# Tuning an antibody against a nucleotidyltransferase domain

The starting design is an antibody Fv that sits across helices and loops of its target, a nucleotidyltransferase domain-containing protein from Synechococcales. All structures and binding outcomes here are computer predictions, not laboratory measurements.

Target sequence (possibly a single domain): MAPLDPHHAVLRRQWAAEVRQLEQRRLQLLSAAAEAAGCLRRRWPCLKEVWLFGSVLESKRFRRHSDIDLAVEGLAPADQSEAMGLVEQVLDRNLETAGEPGCSIDLVRLEDLDPHWRQRIRQRALQLA

Starting design: VH: DVQLQESGPSLVKPSQTLSLTCSVTGDSISSRDWSWIRKFPGNRLEYMGFVNSGGSTDYNPSLKSRISITRDTSKNQYYLDLNSVTTEDTATYYCANDDLFYWGQGTLVTVSA VL: DIVLTQSPATLSVTPGNSVSLSCRASQSIEMSLHWYQQKSHESPRLLIKYTLFKGSGIPSRFSGSGSGTDFTLSINSVETEDFGMYFCQQDRFLPYTFGGGTKLEIK

Structure prediction before any mutation:
């Protein structure tokens, strides 16, 4: 292949930087999710489990617009809206401090999933230690 | 449940090609990335490389052109070929998914004249 | 390549006591440090992913901490089934690398 002109070299360096910035966003979201899980446990001490799942765990599938997916066990249905809001608040604060765009979250109660789907989530999910 | 199982010869002669198969059940290999790892005598682990969901590969530079990872989505299997082996390639070889959540049981391959 | 240095190489402990295993990276890998257990004649088992997060079915006595270059796996009240090899692994930068391991053995 003939050498690329200087403009193409600049674009390739910019793409490499964007790939690194995307990975940095993913790791920032992982850290924010750990903080959110801690906040959830302090607000609802009877929570049994908090799980993180989905594309945020997979650097090769994660996109800038990817959601943060959480699953919880031991949260009453009536509390789900407040729990969602708490997680959103933590993520928004962390992303704003980092100068990053917002992120959508999905929070599900494991009790609401059929047993097969629940098992599939746990096979690939991570629990805050 | 995802399960991985390695198969292939346990003894390979120097200068030959080491060829292993990983059979995957409980997931489609076309939906994820799949890895090979090896453990040398003395407990040193080496990440060898992966094949992604689109069939492209990334290899540890230490293995350069000696390594080839391929797949057959119709059999739900992926493969390791390591060319021109020496006794230093003696190791237990593992297949695993790309985030290393699930590992095969491992297969010891001895390279000996 | 990112070098992961695990210490100590061997750790002898009486069951019921707590231990900490160290992993140090040659440069920052942020939180992309993962811990695996391997017992004799078994495959590696994921314990902790991304420094903090336990894998499925991992007992509560295991926990992880650290960031950047310095990471710790803690085992509170070691049980007899915990003896074996422990490896750290990074996937922040290619090629992915493993630490040299810490052997946890009965004192």
């Amino acid at each position: 292949m003939a050498p690329l002109d200087p403009h193409h070299a600049v674009l390739r360096r910019q793409w490499a930087a964007e790939v690194r910035q995307l990975e940095q966003r993913r790791l920032q979201l992982l850290s924010a999710a750990a903080e959110a899980a801690g906040c959830l446990r302090r607000r609802w001490p009877c929570l049994k489990e908090v799980w993180l799942f989905g594309s945020v765990l997979e650097s090769k599938r994660f996109r800038r617009h990817s959601d943060i997916d959480l699953a919880v066990e031991g949260l009453a249905p009536a509390d789900q809206s407040e729990a969602m809001g708490l997680v959103e608040q933590v993520l928004d604060r962390n992303l704003e401090t980092a100068g990053e765009p917002g992120c959508s979250i999905d929070l599900v109660r494991l009790e609401d999933l059929d047993p097969h789907w629940r098992q599939r989530i746990r096979q690939r999910a991570l629990q805050l230690a | 449940d995802v399960q991985l199982q390695e198969s292939g010869p346990s003894l390979v002669k120097p200068s030959q090609t080491l060829s292993l198969t990983c059979s995957v059940t409980g997931d489609s290999i076309s939906s994820r990335d799949w890895s090979w790892i090896r453990k040398f005598p003395g407990n040193r682990l080496e990440y060898m490389g992966f094949v992604n969901s689109g069939g492209s590969t990334d290899y540890n530079p230490s293995l350069k052109s000696r390594i080839s990872i391929t797949r057959d989505t119709s059999k739900n299997q992926y493969y390791l070929d390591l060319n021109s082996v020496t006794t230093e390639d003696t190791a237990t070889y593992y297949c695993a998914n790309d985030d290393l959540f699930y590992w095969g049981q491992g297969t010891l391959v001895t390279v000996s004249a | 390549d990112i070098v992961l240095t695990q210490s100590p190489a061997t750790l002898s402990v009486t069951p019921g006591n707590s231990v900490s295993l160290s992993c140090r990276a040659s440069q920052s890998i942020e939180m992309s440090l993962h811990w695996y257990q391997q017992k004799s004649h078994e495959s590696p088992r994921l314990l902790i992913k991304y420094t903090l997060f336990k894998g499925s079915g991992i007992p509560s006595r295991f926990s992880g901490s650290g960031s950047g270059t310095d990471f710790t796996l803690s085992i509170n009240s070691v049980e007899t089934e915990d003896f074996g090899m422990y490896f750290c692994q990074q996937d922040r930068f290619l090629p992915y690398t493993f630490g040299g391991g810490t052997k946890l053995e009965i004192k």

Numbering runs sequentially along each chain. Antibody residues carry a VH or VL label, and unlabelled residues belong to the target.

In CDR-L2, VL Tyr50 and VL Phe53 rest on a hydrophobic patch around Leu30 and Leu126, while VL Lys54 pairs backbones with Gln127. VH Phe101, in CDR-H3, lies against Arg124 and Leu126, and CDR-H1 faces Glu58, Lys60 and Arg61.

A script picks the substitutions, and each trial is compared with the incumbent, the best design so far.

## 1. VL Lys54Arg

Besides its backbone hydrogen bond to Gln127, VL Lys54 touches Ala129. What does arginine do here?

Prediction: The modelled interaction is about the same, so the starting design stays. Arginine keeps the backbone pairing and trades the Ala129 contact for a further hydrogen bond to Gln127, apparently an even exchange.

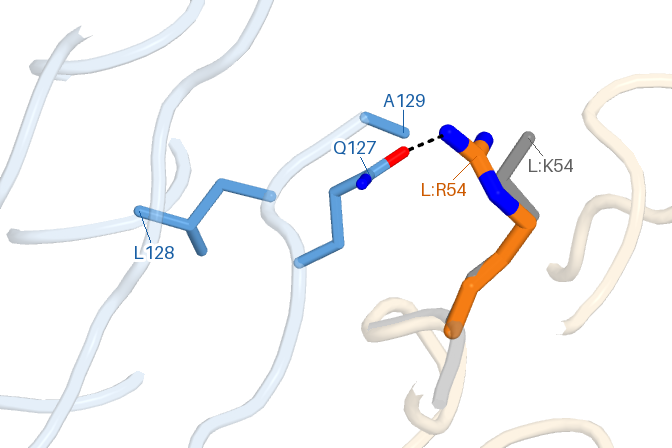
VL Lys54Arg near Gln127, Leu128 and Ala129, with the old side chain gray, the new one orange and target residues blue. Here and below, any dashes link polar atoms that lie close in one sampled model; only those that persist from model to model count as bonds in the text.

## 2. VH Phe101Arg / VL Glu30His

VH Phe101 lies against Arg124 and Leu126, and VL Glu30, in CDR-L1, touches Leu27. How does the pair fare?

Prediction: The modelled interaction gets much weaker, with no reliable pose, and both are dropped. Replacing a ring with a positive charge beside Arg124 is a plausible cause, though neither substitution is tested alone.

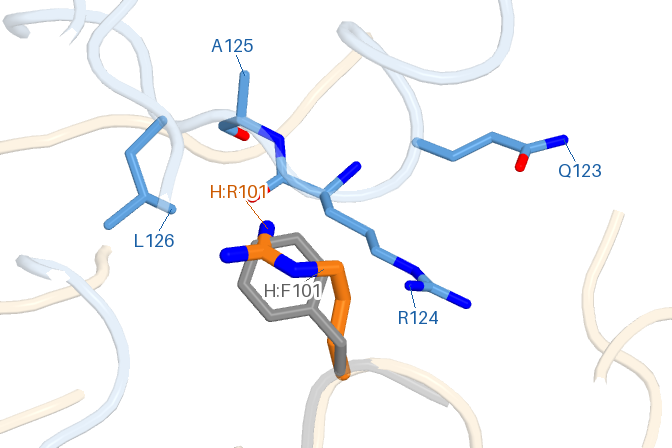
VH Phe101Arg, overlaid on the earlier pose, with Gln123, Arg124, Ala125 and Leu126.

## 3. VL Ser32Asn / VL Tyr96Lys

VL Ser32 in CDR-L1 only grazes Glu23 and Leu27, and VL Tyr96 in CDR-L3 just brushes Lys60. What happens when both change?

Prediction: The modelled interaction gets stronger, making this the incumbent. The asparagine still only grazes the target, and the lysine has no consistent partner. Elsewhere, VH Asp1 meets Gln119 and the VH Val2 backbone bonds to Gln123, while CDR-L1 loses some packing. The Fv may have shifted slightly, but neither substitution can be credited individually.

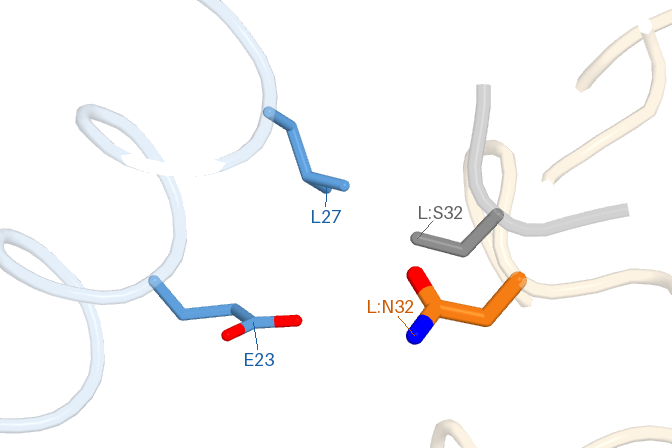
VL Ser32Asn beside Glu23 and Leu27.

## 4. VL Lys54Arg

In this incumbent, VL Lys54 both pairs backbones with Gln127 and rests against it. How does arginine do in this setting?

Prediction: This time the modelled interaction gets much weaker, and lysine stays. The backbone pairing survives, but the packing on Gln127 goes, as do the VH Val2 bond to Gln123 and a VH Phe101 contact with Leu57. Other contacts appear, so the size of the drop is hard to explain. A substitution's effect can depend on its background.

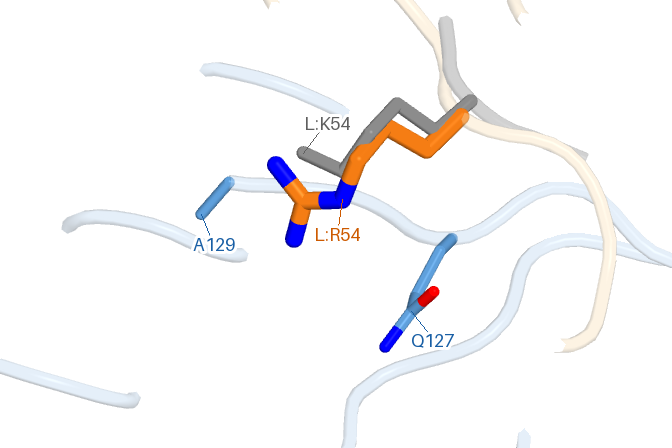
VL Lys54Arg with Gln127 and Ala129.

## 5. VL Gly55Leu

VL Gly55, in CDR-L2, lightly touches Trp51, Ala125, Leu126 and Gln127. What does a leucine bring?

Prediction: A much weaker modelled interaction, with no dependable pose, leaves the incumbent in place. The loop may pass too close to the target for a side chain, or need a backbone shape that glycine adopts most easily.

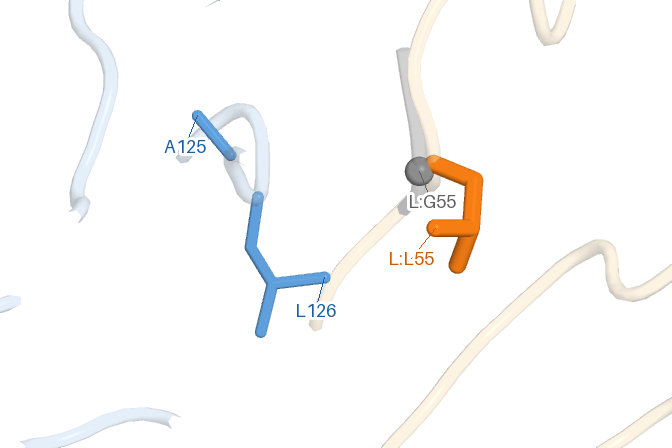
VL Gly55Leu next to Ala125 and Leu126.

## 6. VL Leu94Glu

VL Leu94, in CDR-L3, has no lasting contact with the target. Does an acid change anything?

Prediction: The modelled interaction gets stronger, and the substitution is kept. The glutamate forms a salt bridge with Lys60, while VH Asp33 loses its own bridge to that residue. An acid probably suits this spot because both Lys60 and VL Lys96 offer positive charge nearby.

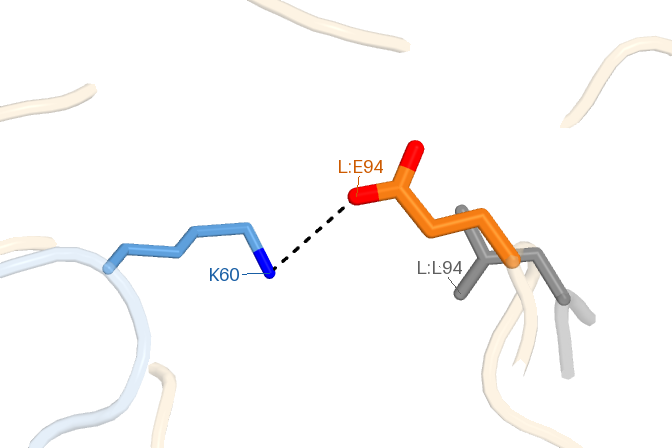
VL Leu94Glu with Lys60.

## 7. VH Phe101Ile / VL Phe53Tyr

VH Phe101 contacts Leu57, Arg124 and Leu126, while VL Phe53 covers Ala34, Leu126 and Leu128. What follows from changing both rings?

Prediction: The modelled interaction becomes far weaker and the pose uncertain, so neither is kept. Isoleucine lacks a flat face, and tyrosine brings a hydroxyl to a greasy surface. Either could be responsible.

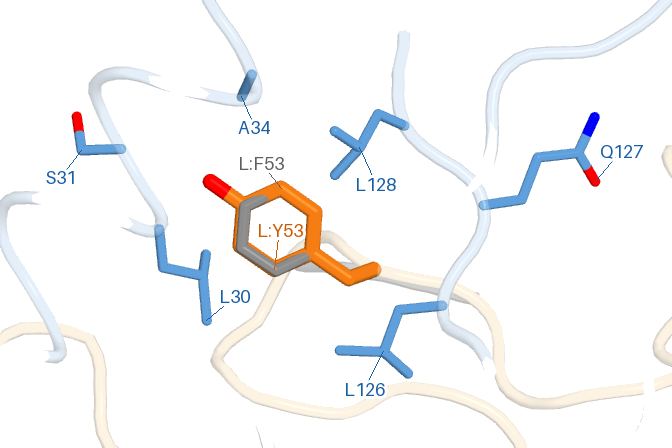
VL Phe53Tyr among Leu30, Ser31, Ala34, Leu126, Gln127 and Leu128.

## 8. VL Gly55Leu

The backbone of VL Gly55 now hydrogen-bonds to Gln127. How does leucine fare in this arrangement?

Prediction: Again the modelled interaction gets much weaker, without a trustworthy pose. Glycine stays, and the repeat supports the idea that this close backbone approach leaves little room.

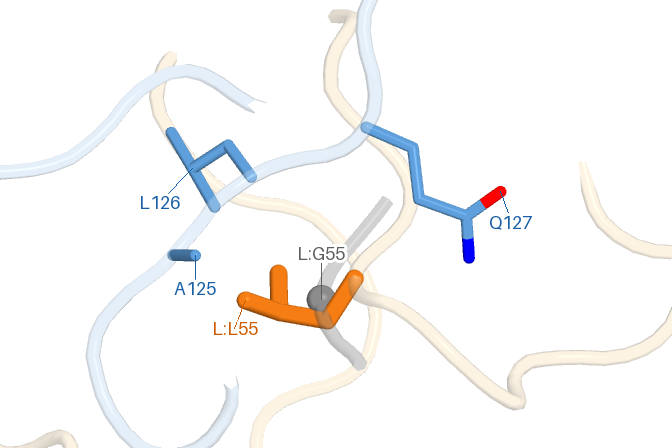
VL Gly55Leu, overlaid on the earlier pose, with Ala125, Leu126 and Gln127.

## 9. VL Leu52Lys

VL Leu52 sits in CDR-L2 without a regular partner on the target. What is the effect of lysine?

Prediction: The modelled interaction gets stronger, giving a new incumbent. Lysine finds no partner either, although VL Met31 gains contact with Leu27 and VL Lys54 stops resting against Gln127. These small shifts do not clearly explain the gain.

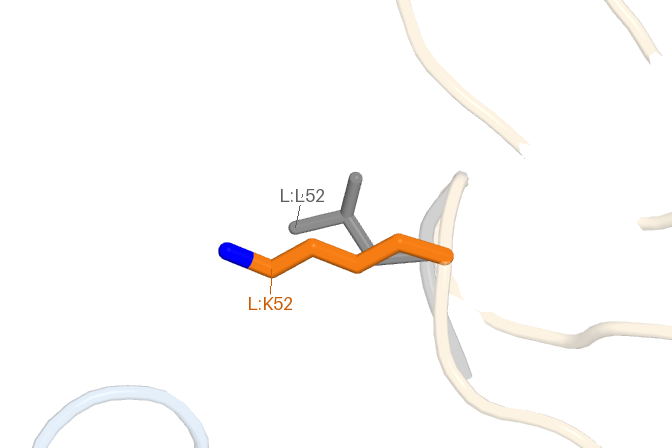
VL Leu52Lys, with no target residue close enough to draw.

## 10. VH Tyr102Leu / VL Lys54Trp

VH Tyr102, in CDR-H3, lies along Gln123 and Arg124, and VL Lys54 keeps its backbone pairing with Gln127. How do leucine and tryptophan compare?

Prediction: The pair is discarded, as the modelled interaction gets much weaker and no credible pose emerges. Losing the ring, adding bulk beside the backbone pairing, or both could be to blame.

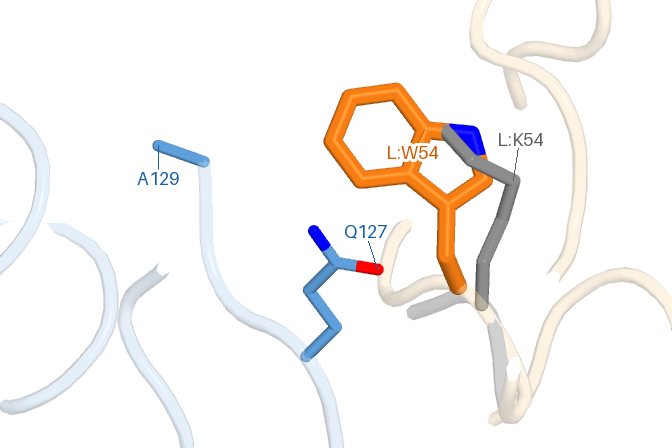
VL Lys54Trp with Gln127 and Ala129.

## 11. VL Ser56Asp

VL Ser56, in CDR-L2, sits against Trp51 and Arg122. Does a negative charge matter here?

Prediction: The modelled interaction hardly changes, and serine stays. Aspartate touches the same residues without forming a salt bridge to Arg122, which suggests that merely being near an arginine is not enough.

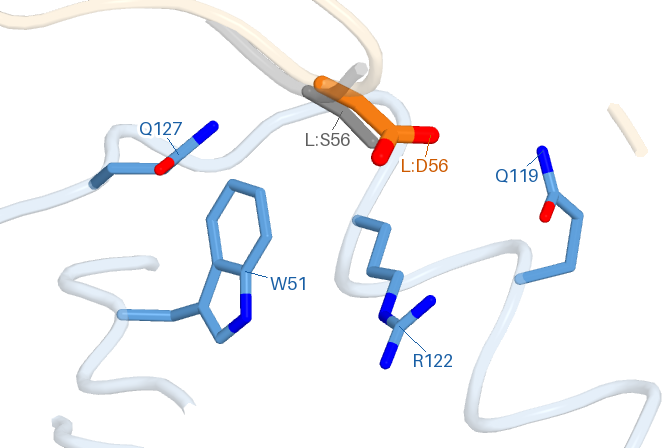
VL Ser56Asp with Trp51, Gln119, Arg122 and Gln127.

## 12. VH Ser31Thr / VH Tyr102Phe

VH Ser31, in CDR-H1, skims Arg61, and VH Tyr102 lies along Gln123 and Arg124. What do a methyl added and a hydroxyl removed amount to?

Prediction: The modelled interaction holds roughly level, so the incumbent stands. Threonine's backbone hydrogen-bonds to Arg61, and phenylalanine keeps the tyrosine's packing. The ring seems to matter more than its hydroxyl.

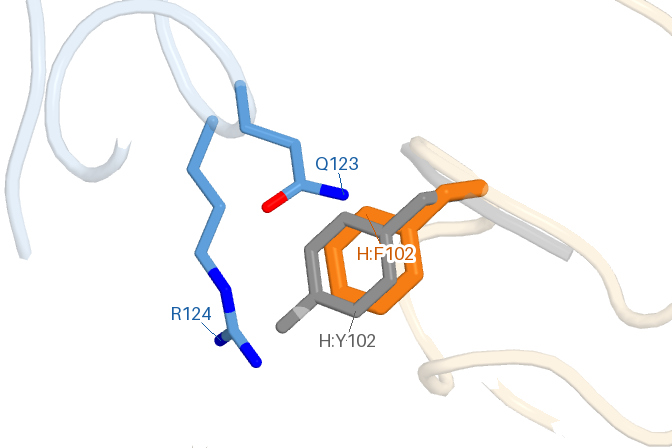
VH Tyr102Phe against Gln123 and Arg124.

## 13. VL Tyr50Ser / VL Gly55Ala

VL Tyr50 hydrogen-bonds to Arg26 and nestles against it, Leu27, Leu30 and Leu126. The VL Gly55 backbone bonds to Gln127. What happens when one shrinks and the other grows?

Prediction: The modelled interaction gets far weaker, the pose is unresolved, and both are dropped. Serine probably leaves the leucine patch uncovered, and even alanine may crowd the loop, but their effects cannot be separated.

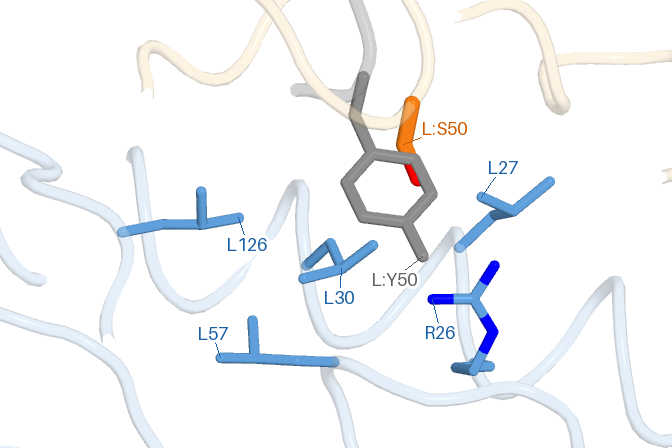
VL Tyr50Ser with Arg26, Leu27, Leu30, Leu57 and Leu126.

## 14. VH Arg32Lys / VH Phe101Leu

VH Arg32, in CDR-H1, sits near the like charges of Arg61, Arg120 and Arg124. VH Phe101 contacts Leu57, Arg124, Ala125 and Leu126. How do chemically similar replacements perform?

Prediction: The modelled interaction is much weaker, and the incumbent remains. Lysine still puts positive charge near Arg124, leucine makes no stable contact, and VH Asp27 loses a salt bridge to Arg120. The lost ring is a likely contributor, though it is not isolated.

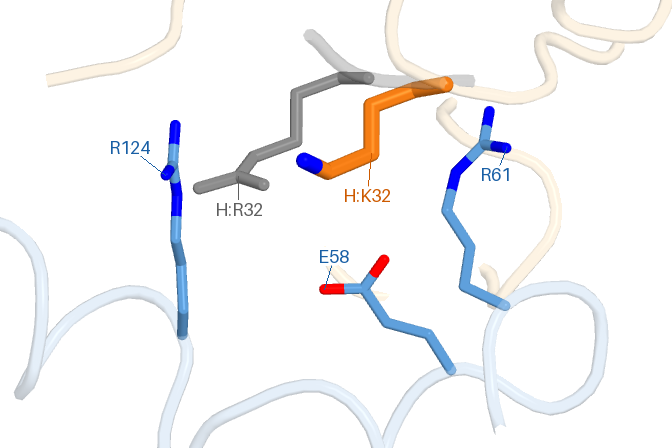
VH Arg32Lys with Glu58, Arg61 and Arg124.

## 15. VL Phe53Ile / VL Gly55Val

VL Phe53 covers Leu30, Ala34, Leu126 and Leu128, close to the VL Gly55 backbone bond with Gln127. What do branched side chains do here?

Prediction: With no convincing pose, the modelled interaction gets much weaker, and neither is retained. Valine may crowd the loop as leucine seems to, so the cost of the isoleucine is unknown.

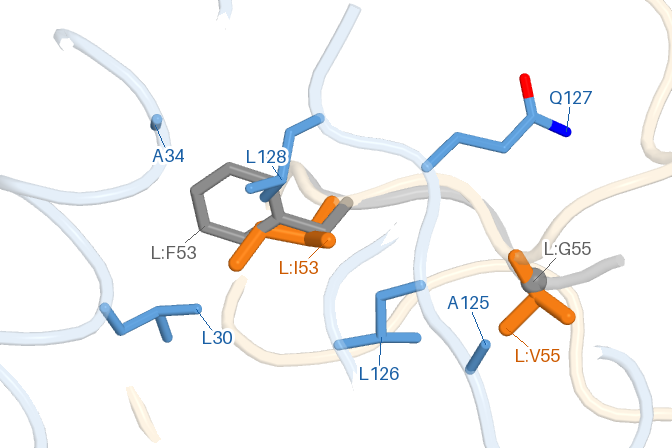
VL Phe53Ile / VL Gly55Val, overlaid on the earlier pose, with Leu30, Ala34, Ala125, Leu126, Gln127 and Leu128.

## 16. VH Arg32Asp / VH Ser53Gly

VH Arg32 faces Arg61, Arg120 and Arg124, while VH Ser53, in CDR-H2, hydrogen-bonds to Arg61. What comes of reversing the charge and removing the serine side chain?

Prediction: The modelled interaction gets stronger, and both are kept. The aspartate forms a salt bridge with Arg124 and a backbone hydrogen bond to Arg61, which the glycine only brushes. VH Asp99 also bridges to Arg124, while VH Asp27 lets go of it. Turning repulsion into attraction is the likely reason, although the glycine may contribute.

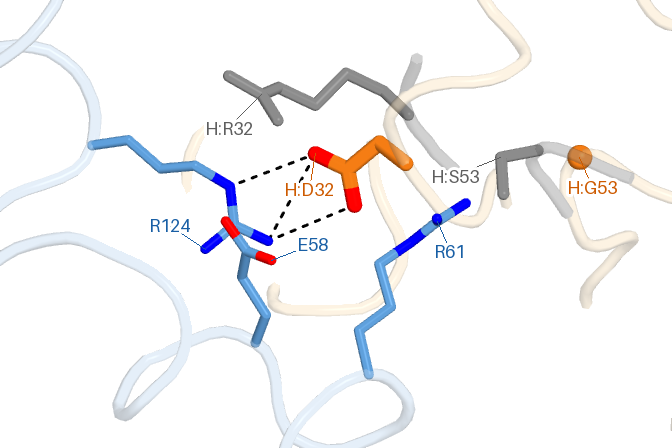
VH Arg32Asp / VH Ser53Gly with Glu58, Arg61 and Arg124.

## What this target wants

The best design carries VH Arg32Asp / Ser53Gly and VL Ser32Asn / Leu52Lys / Leu94Glu / Tyr96Lys. Its modelled interaction is far stronger than at the start, and its interface is predicted with confidence.

Final design: VH: DVQLQESGPSLVKPSQTLSLTCSVTGDSISSDDWSWIRKFPGNRLEYMGFVNGGGSTDYNPSLKSRISITRDTSKNQYYLDLNSVTTEDTATYYCANDDLFYWGQGTLVTVSA VL: DIVLTQSPATLSVTPGNSVSLSCRASQSIEMNLHWYQQKSHESPRLLIKYTKFKGSGIPSRFSGSGSGTDFTLSINSVETEDFGMYFCQQDRFEPKTFGGGTKLEIK

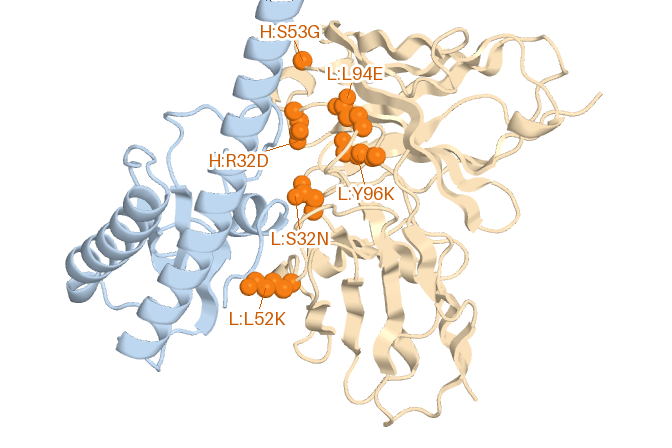
The final complex, with the target pale blue, the binder pale orange and side chains that differ from the start as orange spheres.

The predictions favor aromatic cover for the patch around Leu30 and Leu126, supplied by VL Tyr50, VL Phe53 and VH Phe101. Every variant replacing one of these fares much worse, though always alongside another substitution. At VH 102, either tyrosine or phenylalanine appears to suit Gln123 and Arg124.

They also favor acids facing the basic surface: VH Asp27 at Arg120, VH Asp32 and VH Asp99 at Arg124, VH Asp33 at Arg61, and VH Asp98 at Lys60. VL Glu94 helps when introduced, although its salt bridge is absent from the final model.

Along Gln127, the predictions favor backbone hydrogen bonds from VL Lys54 and VL Gly55. They argue against a larger residue at either position, against giving up the aromatic rings, and against positive charge at VH 32.